Scientist: The target is a DUF1698 domain-containing protein from Pseudomonadota, possibly just one domain of it: MSQWTSHGLPERMDGLSFVDVGCWEGDICAEAVARGAASVLGIDYCTSPDLERTLSTSSFDFIQLDLLSEKALQLPEFDIVHSAGVLYHVENPLSFLYRLRKLCRFGGSIYVETTVAIGPTQEPVMLFHPRDSFDANPSNWWSPNEPCLIAMIEEVGLLDIEVTSRPECPSETKDFTMSRICVRGRVANTPTSISQKMLPRRPSYMPIAAGKGSRRPGGQP

The starting design is a 64-residue minibinder: FRPGYALREFLDHPGVDPHSPLVQEIFRQHRRLEEAKRRGAPPEEIEAILARLRRLYAELRALM

Here is the predicted structure of the unmutated complex.
């Protein structure tokens, strides 16, 4: 079973725009092209020889960019946003999920695949991985349990949340074990209010008064 | 495991090259680890991969 199918991505992408955040070798991007996507963007922190090869044989775009950077705020919006294997590598998963949401147009869908902690509680909890304690990888920060992951995805304003790939769960466990999960959420068709936790605080700055030299291209305050 | 984001703090350091044999070997060992876990490999095989990863990361830190 391909990663595309196992994550529950649409069989056909005709007329849709697609972005893969953390695209690595570009295989998911190439598959989006093969399934008829109208435009495809891969984003990652670095390039690789395998990505360069995939780009030579498939017609998708690539940008070397950190999604958490200010430059990422200039990206266009997409019908389908996908990110696999990234969430547990960032220090602030809520900020990352919010950036994925900002990439998604109204009525679009977001697919997030990540490590998940399977354990003895259904309370929303997230495990911190100190040093290299998880998979000998010092860049592994967090693993949420499923209730926590779903709650975070709801908090950034996604609706109709669905687990598209769930690990087999042991019938009984006293300790946490790590597995993988993929979750899909949808952005509302029209602007809606976001969670009370997500409402921005009132800005402490005064806008520059309108005039010839007081406004910049792009509407900066 | 998506290696670009997994190593982004390391990749900001000028001594670290994602195309180097060392970094490429780290990536390969993480793929091996994921495949071994999916296959249900015995614990000693998993532990051997983890031990190799720890040595490779120690080499990477020496470049920083």
């Amino acid at each position: 079973m391909s990663q595309w199918t196992s994550h529950g991505l649409p069989e056909r992408m005709d007329g849709l725009s697609f972005v893969d955040v953390g695209c690595w070798e570009g295989d998911i991007c190439a598959e989006a092209v093969a399934r008829g996507a109208a435009s495809v963007l891969g984003i990652d922190y670095c390039t690789s020889p395998d990505l360069e090869r995939t780009l030579s044989t498939s017609s998708f775009d690539f940008i070397q960019l950190d999604l958490l950077s200010e430059k990422a705020l200039q990206l266009p919006e997409f019908d389908i946003v996908h990110s696999a294997g990234v969430l547990y590598h960032v220090e602030n998963p809520l900020s990352f999920l919010y950036r994925l949401r900002k990439l998604c147009r109204f009525g679009g869908s977001i697919y997030v695949e990540t490590t998940v902690a399977i354990g003895p509680t259904q309370e929303p909890v997230m495990l911190f991985h100190p040093r290299d304690s998880f998979d000998a990888n010092p860049s592994n920060w967090w693993s949420p349990n499923e209730p926590c992951l779903i709650a975070m995805i709801e908090e950034v304003g996604l609706l109709d949340i669905e687990v598209t790939s769930r690990p087999e769960c042991p019938s009984e466990t006293k300790d946490f074990t790590m597995s993988r999960i993929c979750v899909r959420g949808r952005v509302a068709n029209t602007p809606t209010s976001i969670s009370q936790k997500m409402l921005p605080r009132r800005p402490s700055y005064m806008p520059i008064a309108a005039g010839k030299g007081s406004r910049r291209p792009g509407g900066q305050p | 495991f998506r290696p670009g984001y997994a190593l982004r703090e390391f990749l900001d350091h000028p001594g670290v090259d994602p195309h180097s044999p060392l970094v490429q070997e780290i990536f390969r060992q993480h793929r091996r680890l994921e495949e071994a876990k999916r296959r249900g490999a015995p614990p000693e095989e998993i532990e051997a991969i983890l031990a190799r990863l720890r040595r490779l990361y120690a080499e990477l830190r020496a470049l920083m």

Where do they meet?

Colleague: Mostly on target loops. The binder's opening loop lies by the target's Gly22, Trp24 and His89, its first helix meets Tyr45 and Cys46, and its other helices cover the stretch from Asp132 to Pro138. Every structure and outcome here is computed, not measured.

Scientist: The starting design is our reference, the best so far. Would phenylalanine in place of its His19 help or hurt?

Colleague: Hurt, the prediction says. In its loop, His19 hydrogen-bonds to the target's Thr47 and rests against Ser48 and Pro49. Phenylalanine, whose ring cannot make that bond, meets the target's Tyr45 instead, and the binder sits differently.

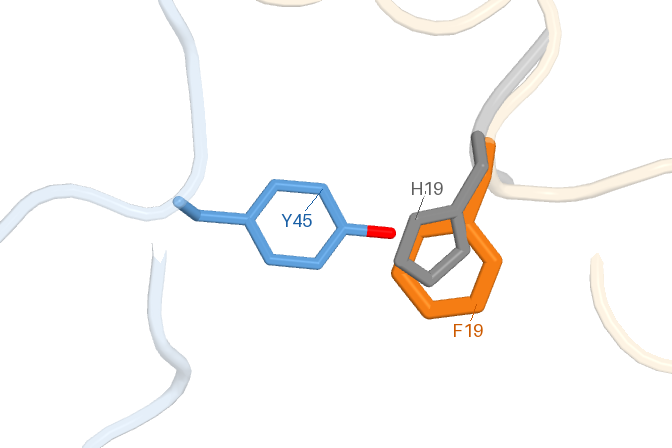
Phenylalanine (orange) in place of His19 (gray) by the target's Tyr45 (blue), with the old binder laid onto the new pose. Dashes in these pictures mark polar contacts in a single prediction; the text counts only contacts that most of the models share.

Scientist: With glutamine in place of Phe10, isoleucine in place of Arg54 and phenylalanine in place of Tyr57, would the binder hold more firmly?

Colleague: No, far less firmly in the model, with no reliable placement. In the reference, Phe10 and Tyr57 lean on the target's Pro138, and Arg54 forms a salt bridge with its Asp132. Losing a ring and a charge pair could both matter, but these substitutions cannot be separated.

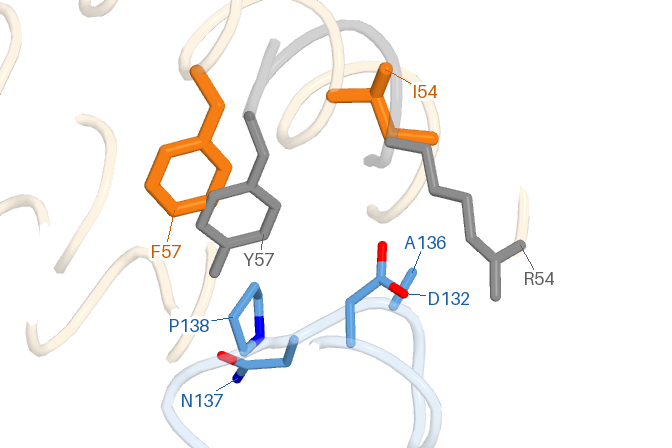
Phenylalanine in place of Tyr57 and isoleucine in place of Arg54, with the target's Asp132, Ala136, Asn137 and Pro138.

Scientist: Are valine in place of Tyr5, tyrosine in place of Pro18 and glutamine in place of Leu50 likely to strengthen binding?

Colleague: No, they are predicted to weaken it, and the pose is uncertain. Tyr5 lies against the target's Gly22 and Val86 and hydrogen-bonds to its Leu67 backbone; valine has neither that reach nor a hydroxyl. Pro18's contact with the target's Cys46, or Leu50's with Asp135 and Ala136, may suffer too.

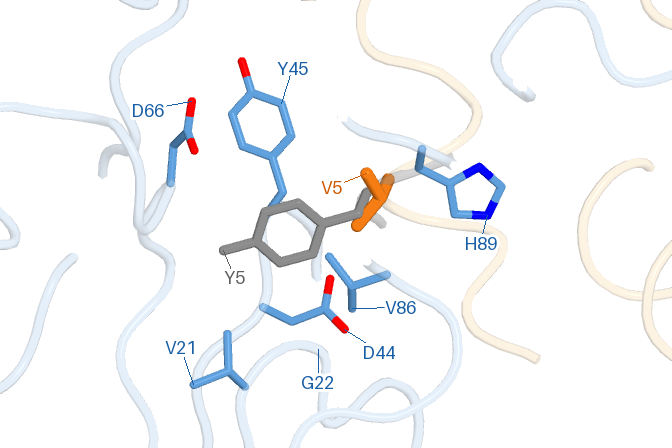
Valine in place of Tyr5, with target residues including Gly22, Tyr45, Asp66 and Val86.

Scientist: Do glutamate in place of Gly4, alanine in place of Phe10 and glutamine in place of Arg61 sacrifice binding strength?

Colleague: Yes, predicted strength falls, and no dependable pose emerges. Gly4 only grazes the target near Trp24 and Asp44, and Arg61 only grazes Pro138. Glutamate might be repelled by that aspartate, while alanine removes the ring that meets Pro138. Either explanation is a guess.

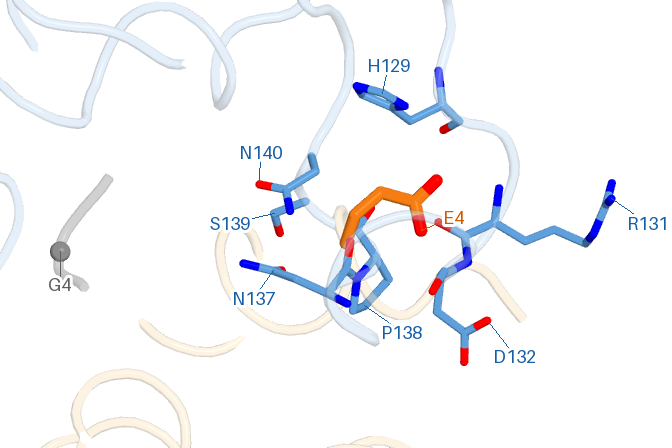
Glutamate in place of Gly4, laid onto the earlier design's pose, with target residues including Arg131, Asp132 and Pro138.

Scientist: Is lysine in place of Ala6 a gain, a loss or neutral?

Colleague: A predicted loss. Ala6, in the opening loop, touches the target's His89 and bonds through its backbone to Ser139. Lysine reaches the target's Pro138, Ser139 and Trp141, with hydrogen bonds to the backbones of His89 and Pro138. However, the binder's Phe1 and Arg2 give up hydrogen bonds, so the new contacts may come at the loop's expense.

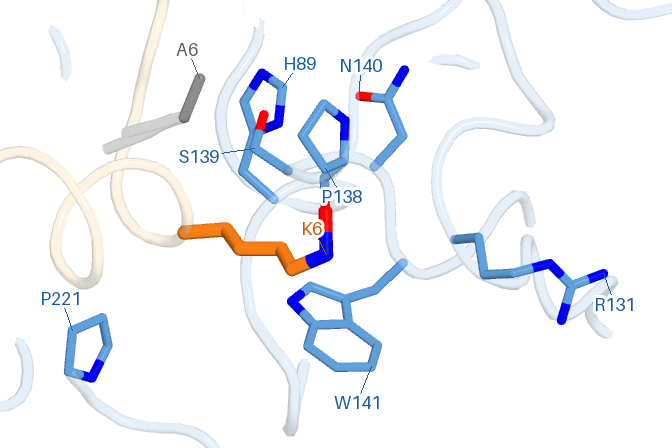
Lysine in place of Ala6 by the target's His89, Pro138, Ser139 and Trp141, with the old binder laid onto the new pose.

Scientist: Would methionine in place of Ala6 bind better or worse than the reference?

Colleague: Far better, by prediction, and it becomes the reference. Methionine keeps the contact with the target's His89, though the Ser139 bond goes. The binder's Tyr5 gains contacts with the target's Tyr45 and Phe96, and Arg2 gains a salt bridge to Asp27 while losing its bond to Gly85. A flexible, uncharged side chain may seat the loop better, though the contacts hardly explain so large a gain.

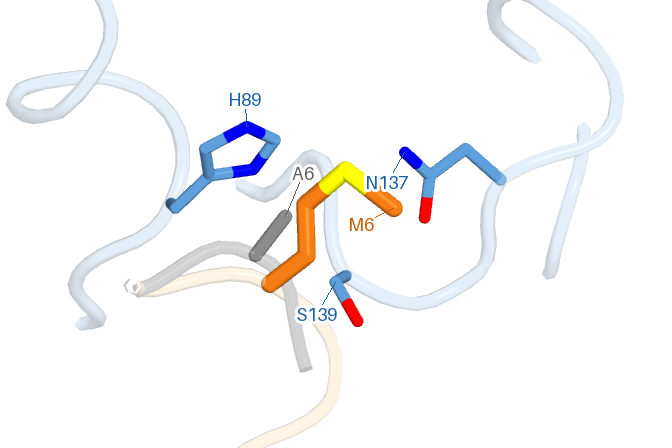
Methionine in place of Ala6, with the target's His89, Asn137 and Ser139.

Scientist: Would asparagine in place of Arg8, threonine in place of His19 and arginine in place of His30 help or hurt?

Colleague: Hurt badly, in a model that cannot place the binder with confidence. Arg8, in the first helix, lies on the target's Tyr45 and pairs with its Glu91; asparagine is short and neutral. His19 now only brushes the target's Thr47, and His30 touches its Asn137. The salt bridge is a suspect, but it isn't tested alone.

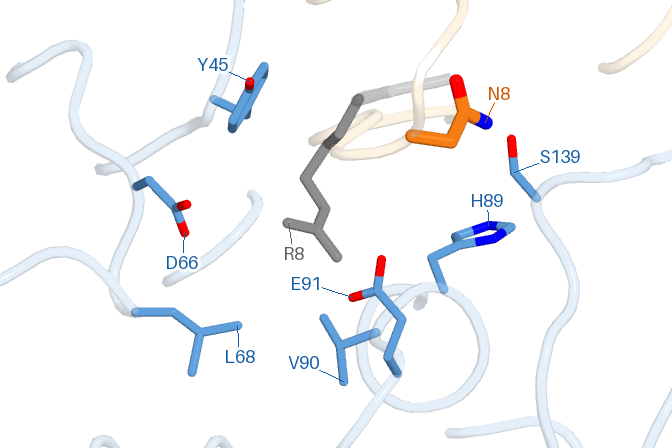
Asparagine in place of Arg8, laid onto the earlier design's pose, with target residues including Tyr45, Asp66 and Glu91.

Scientist: With methionine in place of Phe1, proline in place of Glu9 and isoleucine in place of Phe27, would the hold be firmer?

Colleague: Yes, the modelled hold is firmer, and all three carry forward. Glu9 hydrogen-bonds to the target's Trp141 but sits near its similarly charged Glu91. Proline removes that charge and nestles against Ser139 and Trp141. Binder position 1 still skims the target's Trp24, and 27 still rests on it. Elsewhere, Tyr5 bonds to the target's Asp66 and Met6 to its Ser139. Relieved repulsion is plausible, but the credit is shared.

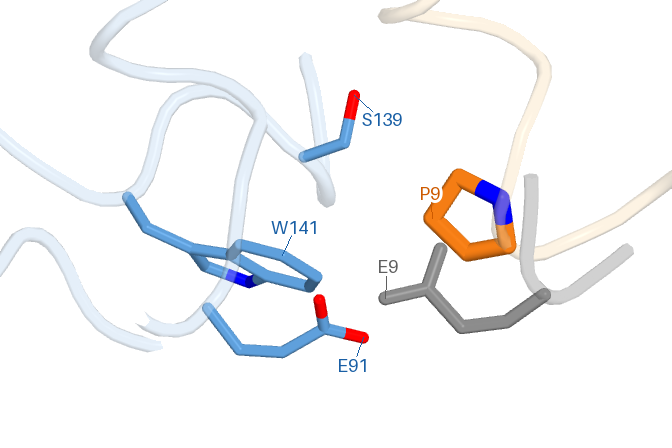
Proline in place of Glu9, with the target's Glu91, Ser139 and Trp141.

Scientist: Are phenylalanine in place of Pro3, lysine in place of Leu50 and phenylalanine in place of Arg61 likely to strengthen binding?

Colleague: Yes, that is the prediction, and this becomes the reference. Phe3 takes over proline's contact with the target's Trp24. In the third helix, Lys50 keeps touching the target's Ala136 but not Asp135, and Phe61 reaches Pro138, where arginine has no lasting contact. Aromatic rings generally suit tryptophan and proline surfaces, though this step singles out no substitution.

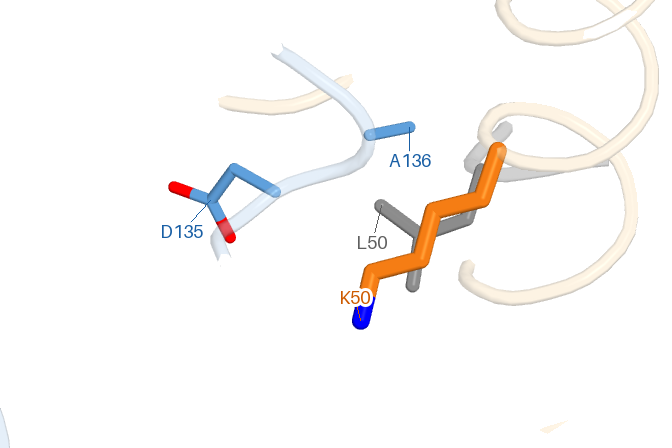
Lysine in place of Leu50, with the target's Asp135 and Ala136.

Scientist: Do phenylalanine in place of Gly4, tyrosine in place of Arg8 and histidine in place of Arg31 sacrifice strength?

Colleague: Yes, a great deal of predicted strength. Tyr8 still touches the target's Tyr45 and Asp66, but arginine's salt bridges to Asp66 and Glu91 vanish. His31 trades a salt bridge with the target's Glu25 for a hydrogen bond to Trp24. Phe4 settles on that tryptophan while Phe3 leaves it. Lost charge pairing and crowding may both contribute.

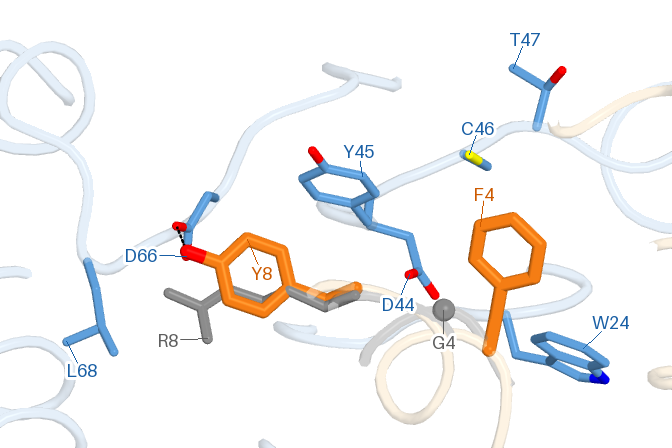
Tyrosine in place of Arg8 and phenylalanine in place of Gly4, with target residues including Trp24, Tyr45 and Asp66.

Scientist: How would you label isoleucine in place of Phe3: gain, loss or neutral?

Colleague: A loss, as computed. Isoleucine still touches the target's Trp24, but the binder's Ile27 slips off it, Pro18 leaves the target's Cys46, and His19 loses its bond to Thr47. A flat ring may support this arrangement better than a branched side chain.

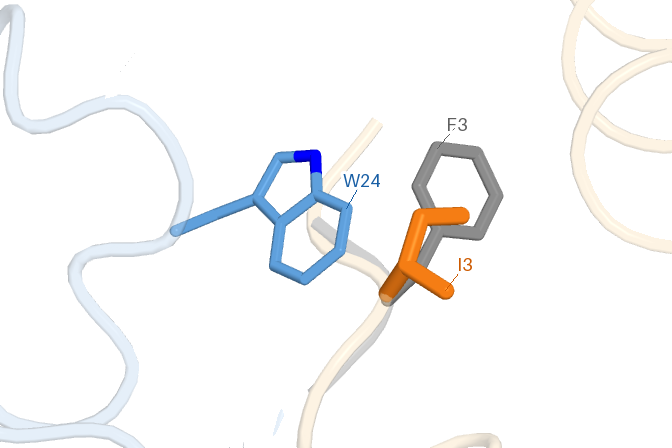
Isoleucine in place of Phe3, with the target's Trp24.

Scientist: Would asparagine in place of Met6, leucine in place of Arg8 and valine in place of Leu11 do better or worse than the reference?

Colleague: Far worse in the prediction, with no trustworthy pose. In the reference, Met6 meets the target's His89 and Asn137, Arg8 pairs with its acids, and Leu11 covers its Tyr45 and Cys46. Every replacement is shorter, and leucine has no charge, so several supports may go together.

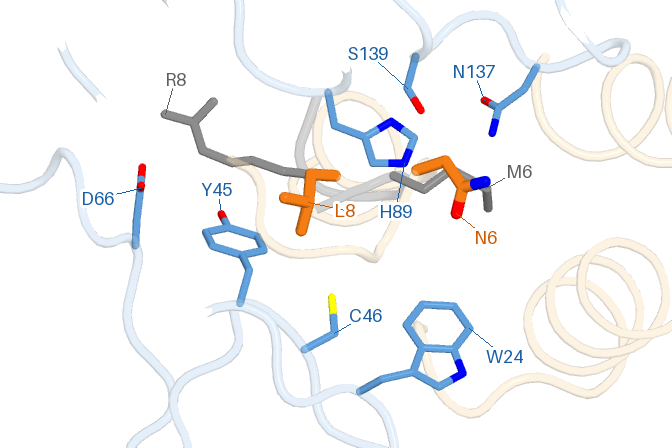
Asparagine in place of Met6 and leucine in place of Arg8, with target residues including Tyr45, Asp66, His89 and Asn137.

Scientist: Would methionine in place of Arg2 help or hurt?

Colleague: It is predicted to hurt greatly. Arg2 forms a salt bridge with the target's Asp20 and hydrogen-bonds to its Gln3 and Gly22 backbone. Methionine lies against Gly22, Ala84 and Gly85 but makes none of those bonds, and the binder's Tyr5 loses the target's Asp66 and His89. This lone substitution suggests the site needs arginine's charged, hydrogen-bonding tip as well as its length.

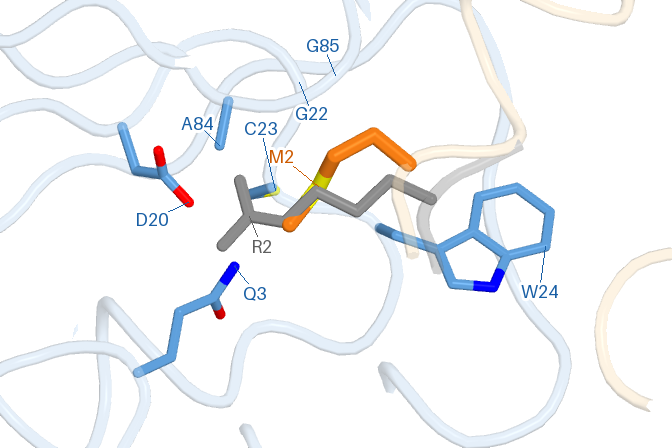
Methionine in place of Arg2, with target residues including Gln3, Asp20, Gly22 and Ala84.

Scientist: With histidine in place of Phe10, lysine in place of Arg31 and tyrosine in place of Leu53, would the binder grip more firmly?

Colleague: No, much less firmly in the model, and its position is unresolved. Phe10 rests on the target's Pro138 and Ser139, Arg31 pairs with its Glu25, and Leu53 touches its Ala136. Histidine is more polar, lysine keeps the charge, and tyrosine is bulkier, but without a pose the cause stays open.

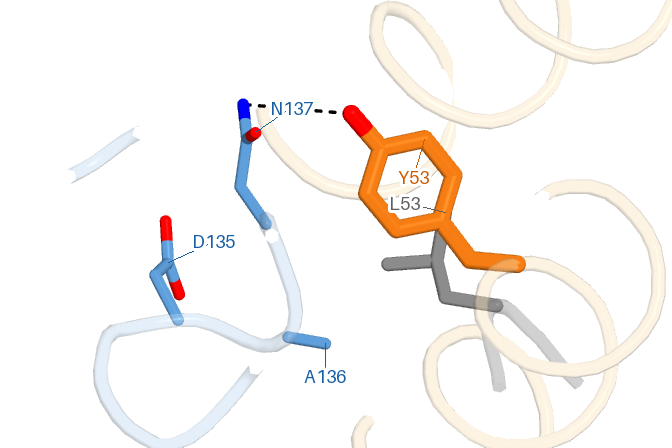
Tyrosine in place of Leu53, with the target's Asp135, Ala136 and Asn137.

Scientist: Are leucine in place of Phe3, arginine in place of Met6 and leucine in place of Ile27 likely to strengthen binding?

Colleague: No, predicted binding weakens sharply. Leu3 still touches the target's Trp24, but Leu27 drifts off it. Arg6 keeps methionine's contacts, while the binder's Tyr5 loses its bond to the target's Asp66. Charge may suit position 6 poorly, as with lysine, though the leucines could also be responsible.

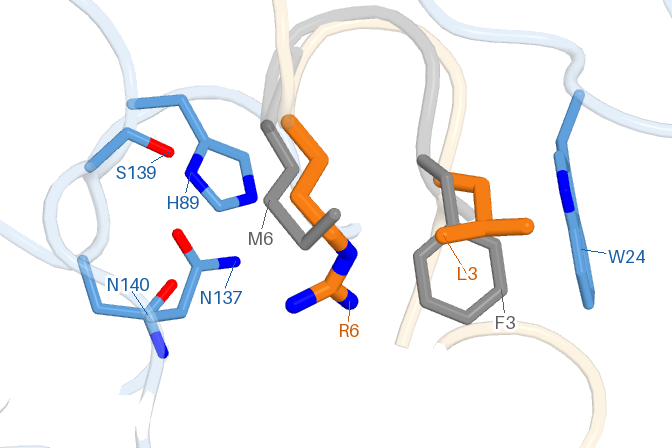
Arginine in place of Met6 and leucine in place of Phe3, with target residues including Trp24, His89 and Asn137.

Scientist: Do glutamate in place of Arg2, aspartate in place of Met6 and methionine in place of Tyr57 sacrifice strength?

Colleague: Yes, heavily in the prediction, which finds no convincing pose. Glutamate reverses the charge that pairs with the target's Asp20, aspartate replaces a nonpolar contact with its His89, and methionine removes a ring from its Pro138. Repulsion from Asp20 is plausible but not isolated.

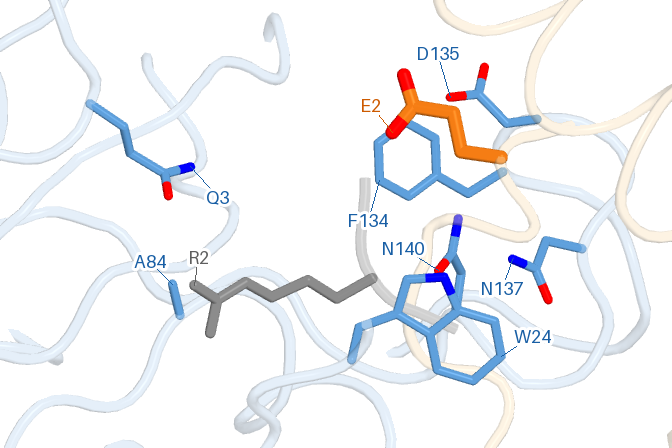
Glutamate in place of Arg2, laid onto the earlier design's pose, with target residues including Gln3, Trp24 and Ala84.

Scientist: Gain, loss or neutral for alanine in place of Phe3, leucine in place of Met6 and leucine in place of Glu34?

Colleague: A large predicted loss. Ala3 offers the target's Trp24 little surface, and Leu6 moves to that tryptophan, abandoning His89, Asn137 and Ser139. Leu34 removes a negative charge near the target's Asp135 but makes no stable contact. Any relief there seems outweighed by the rearranged opening loop.

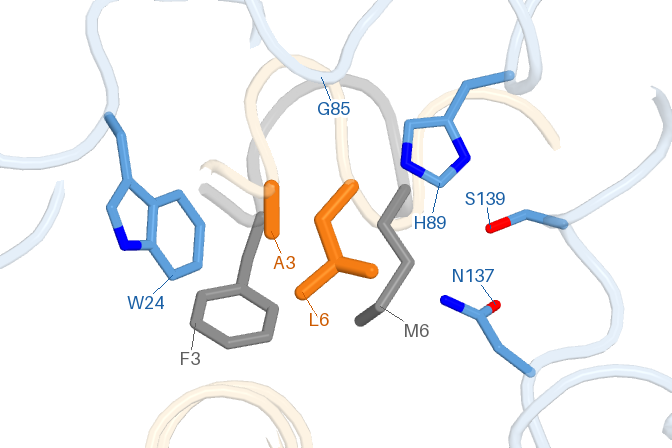
Leucine in place of Met6 and alanine in place of Phe3, with target residues including Trp24, His89 and Ser139.

Scientist: Which design comes out best?

Colleague: The one carrying Met1, Phe3, Met6, Pro9, Ile27, Lys50 and Phe61, predicted to bind far better than the start, with a confidently modelled interface: MRFGYMLRPFLDHPGVDPHSPLVQEIIRQHRRLEEAKRRGAPPEEIEAIKARLRRLYAELFALM

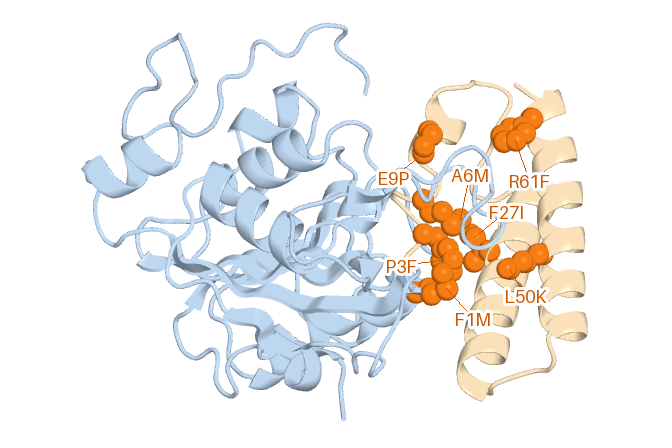
The final complex, target pale blue and binder pale orange, with side chains that differ from the start as orange spheres.

Scientist: So what does this target want from a binder?

Colleague: The predictions favor an opening loop with arginine at 2 for the target's Asp20, an aromatic ring at 3 against Trp24, and methionine at 6 beside His89. Single substitutions support each of those, and favor histidine over phenylalanine at 19.

With less certainty, since the evidence comes from grouped substitutions, they favor tyrosine at 5, uncharged proline at 9, and rings at 10, 57 and 61 around the target's Pro138. They also favor arginines at 8, 31 and 54, facing its Asp66 and Glu91, Glu25, and Asp132 respectively.

Avoid removing or reversing those positive charges, replacing the ring at 3 with an aliphatic side chain, or putting a charge at 6. Enlarging Gly4 also looks risky. Judge each substitution by the whole interface, because a residue can keep its own contacts while its neighbours lose theirs.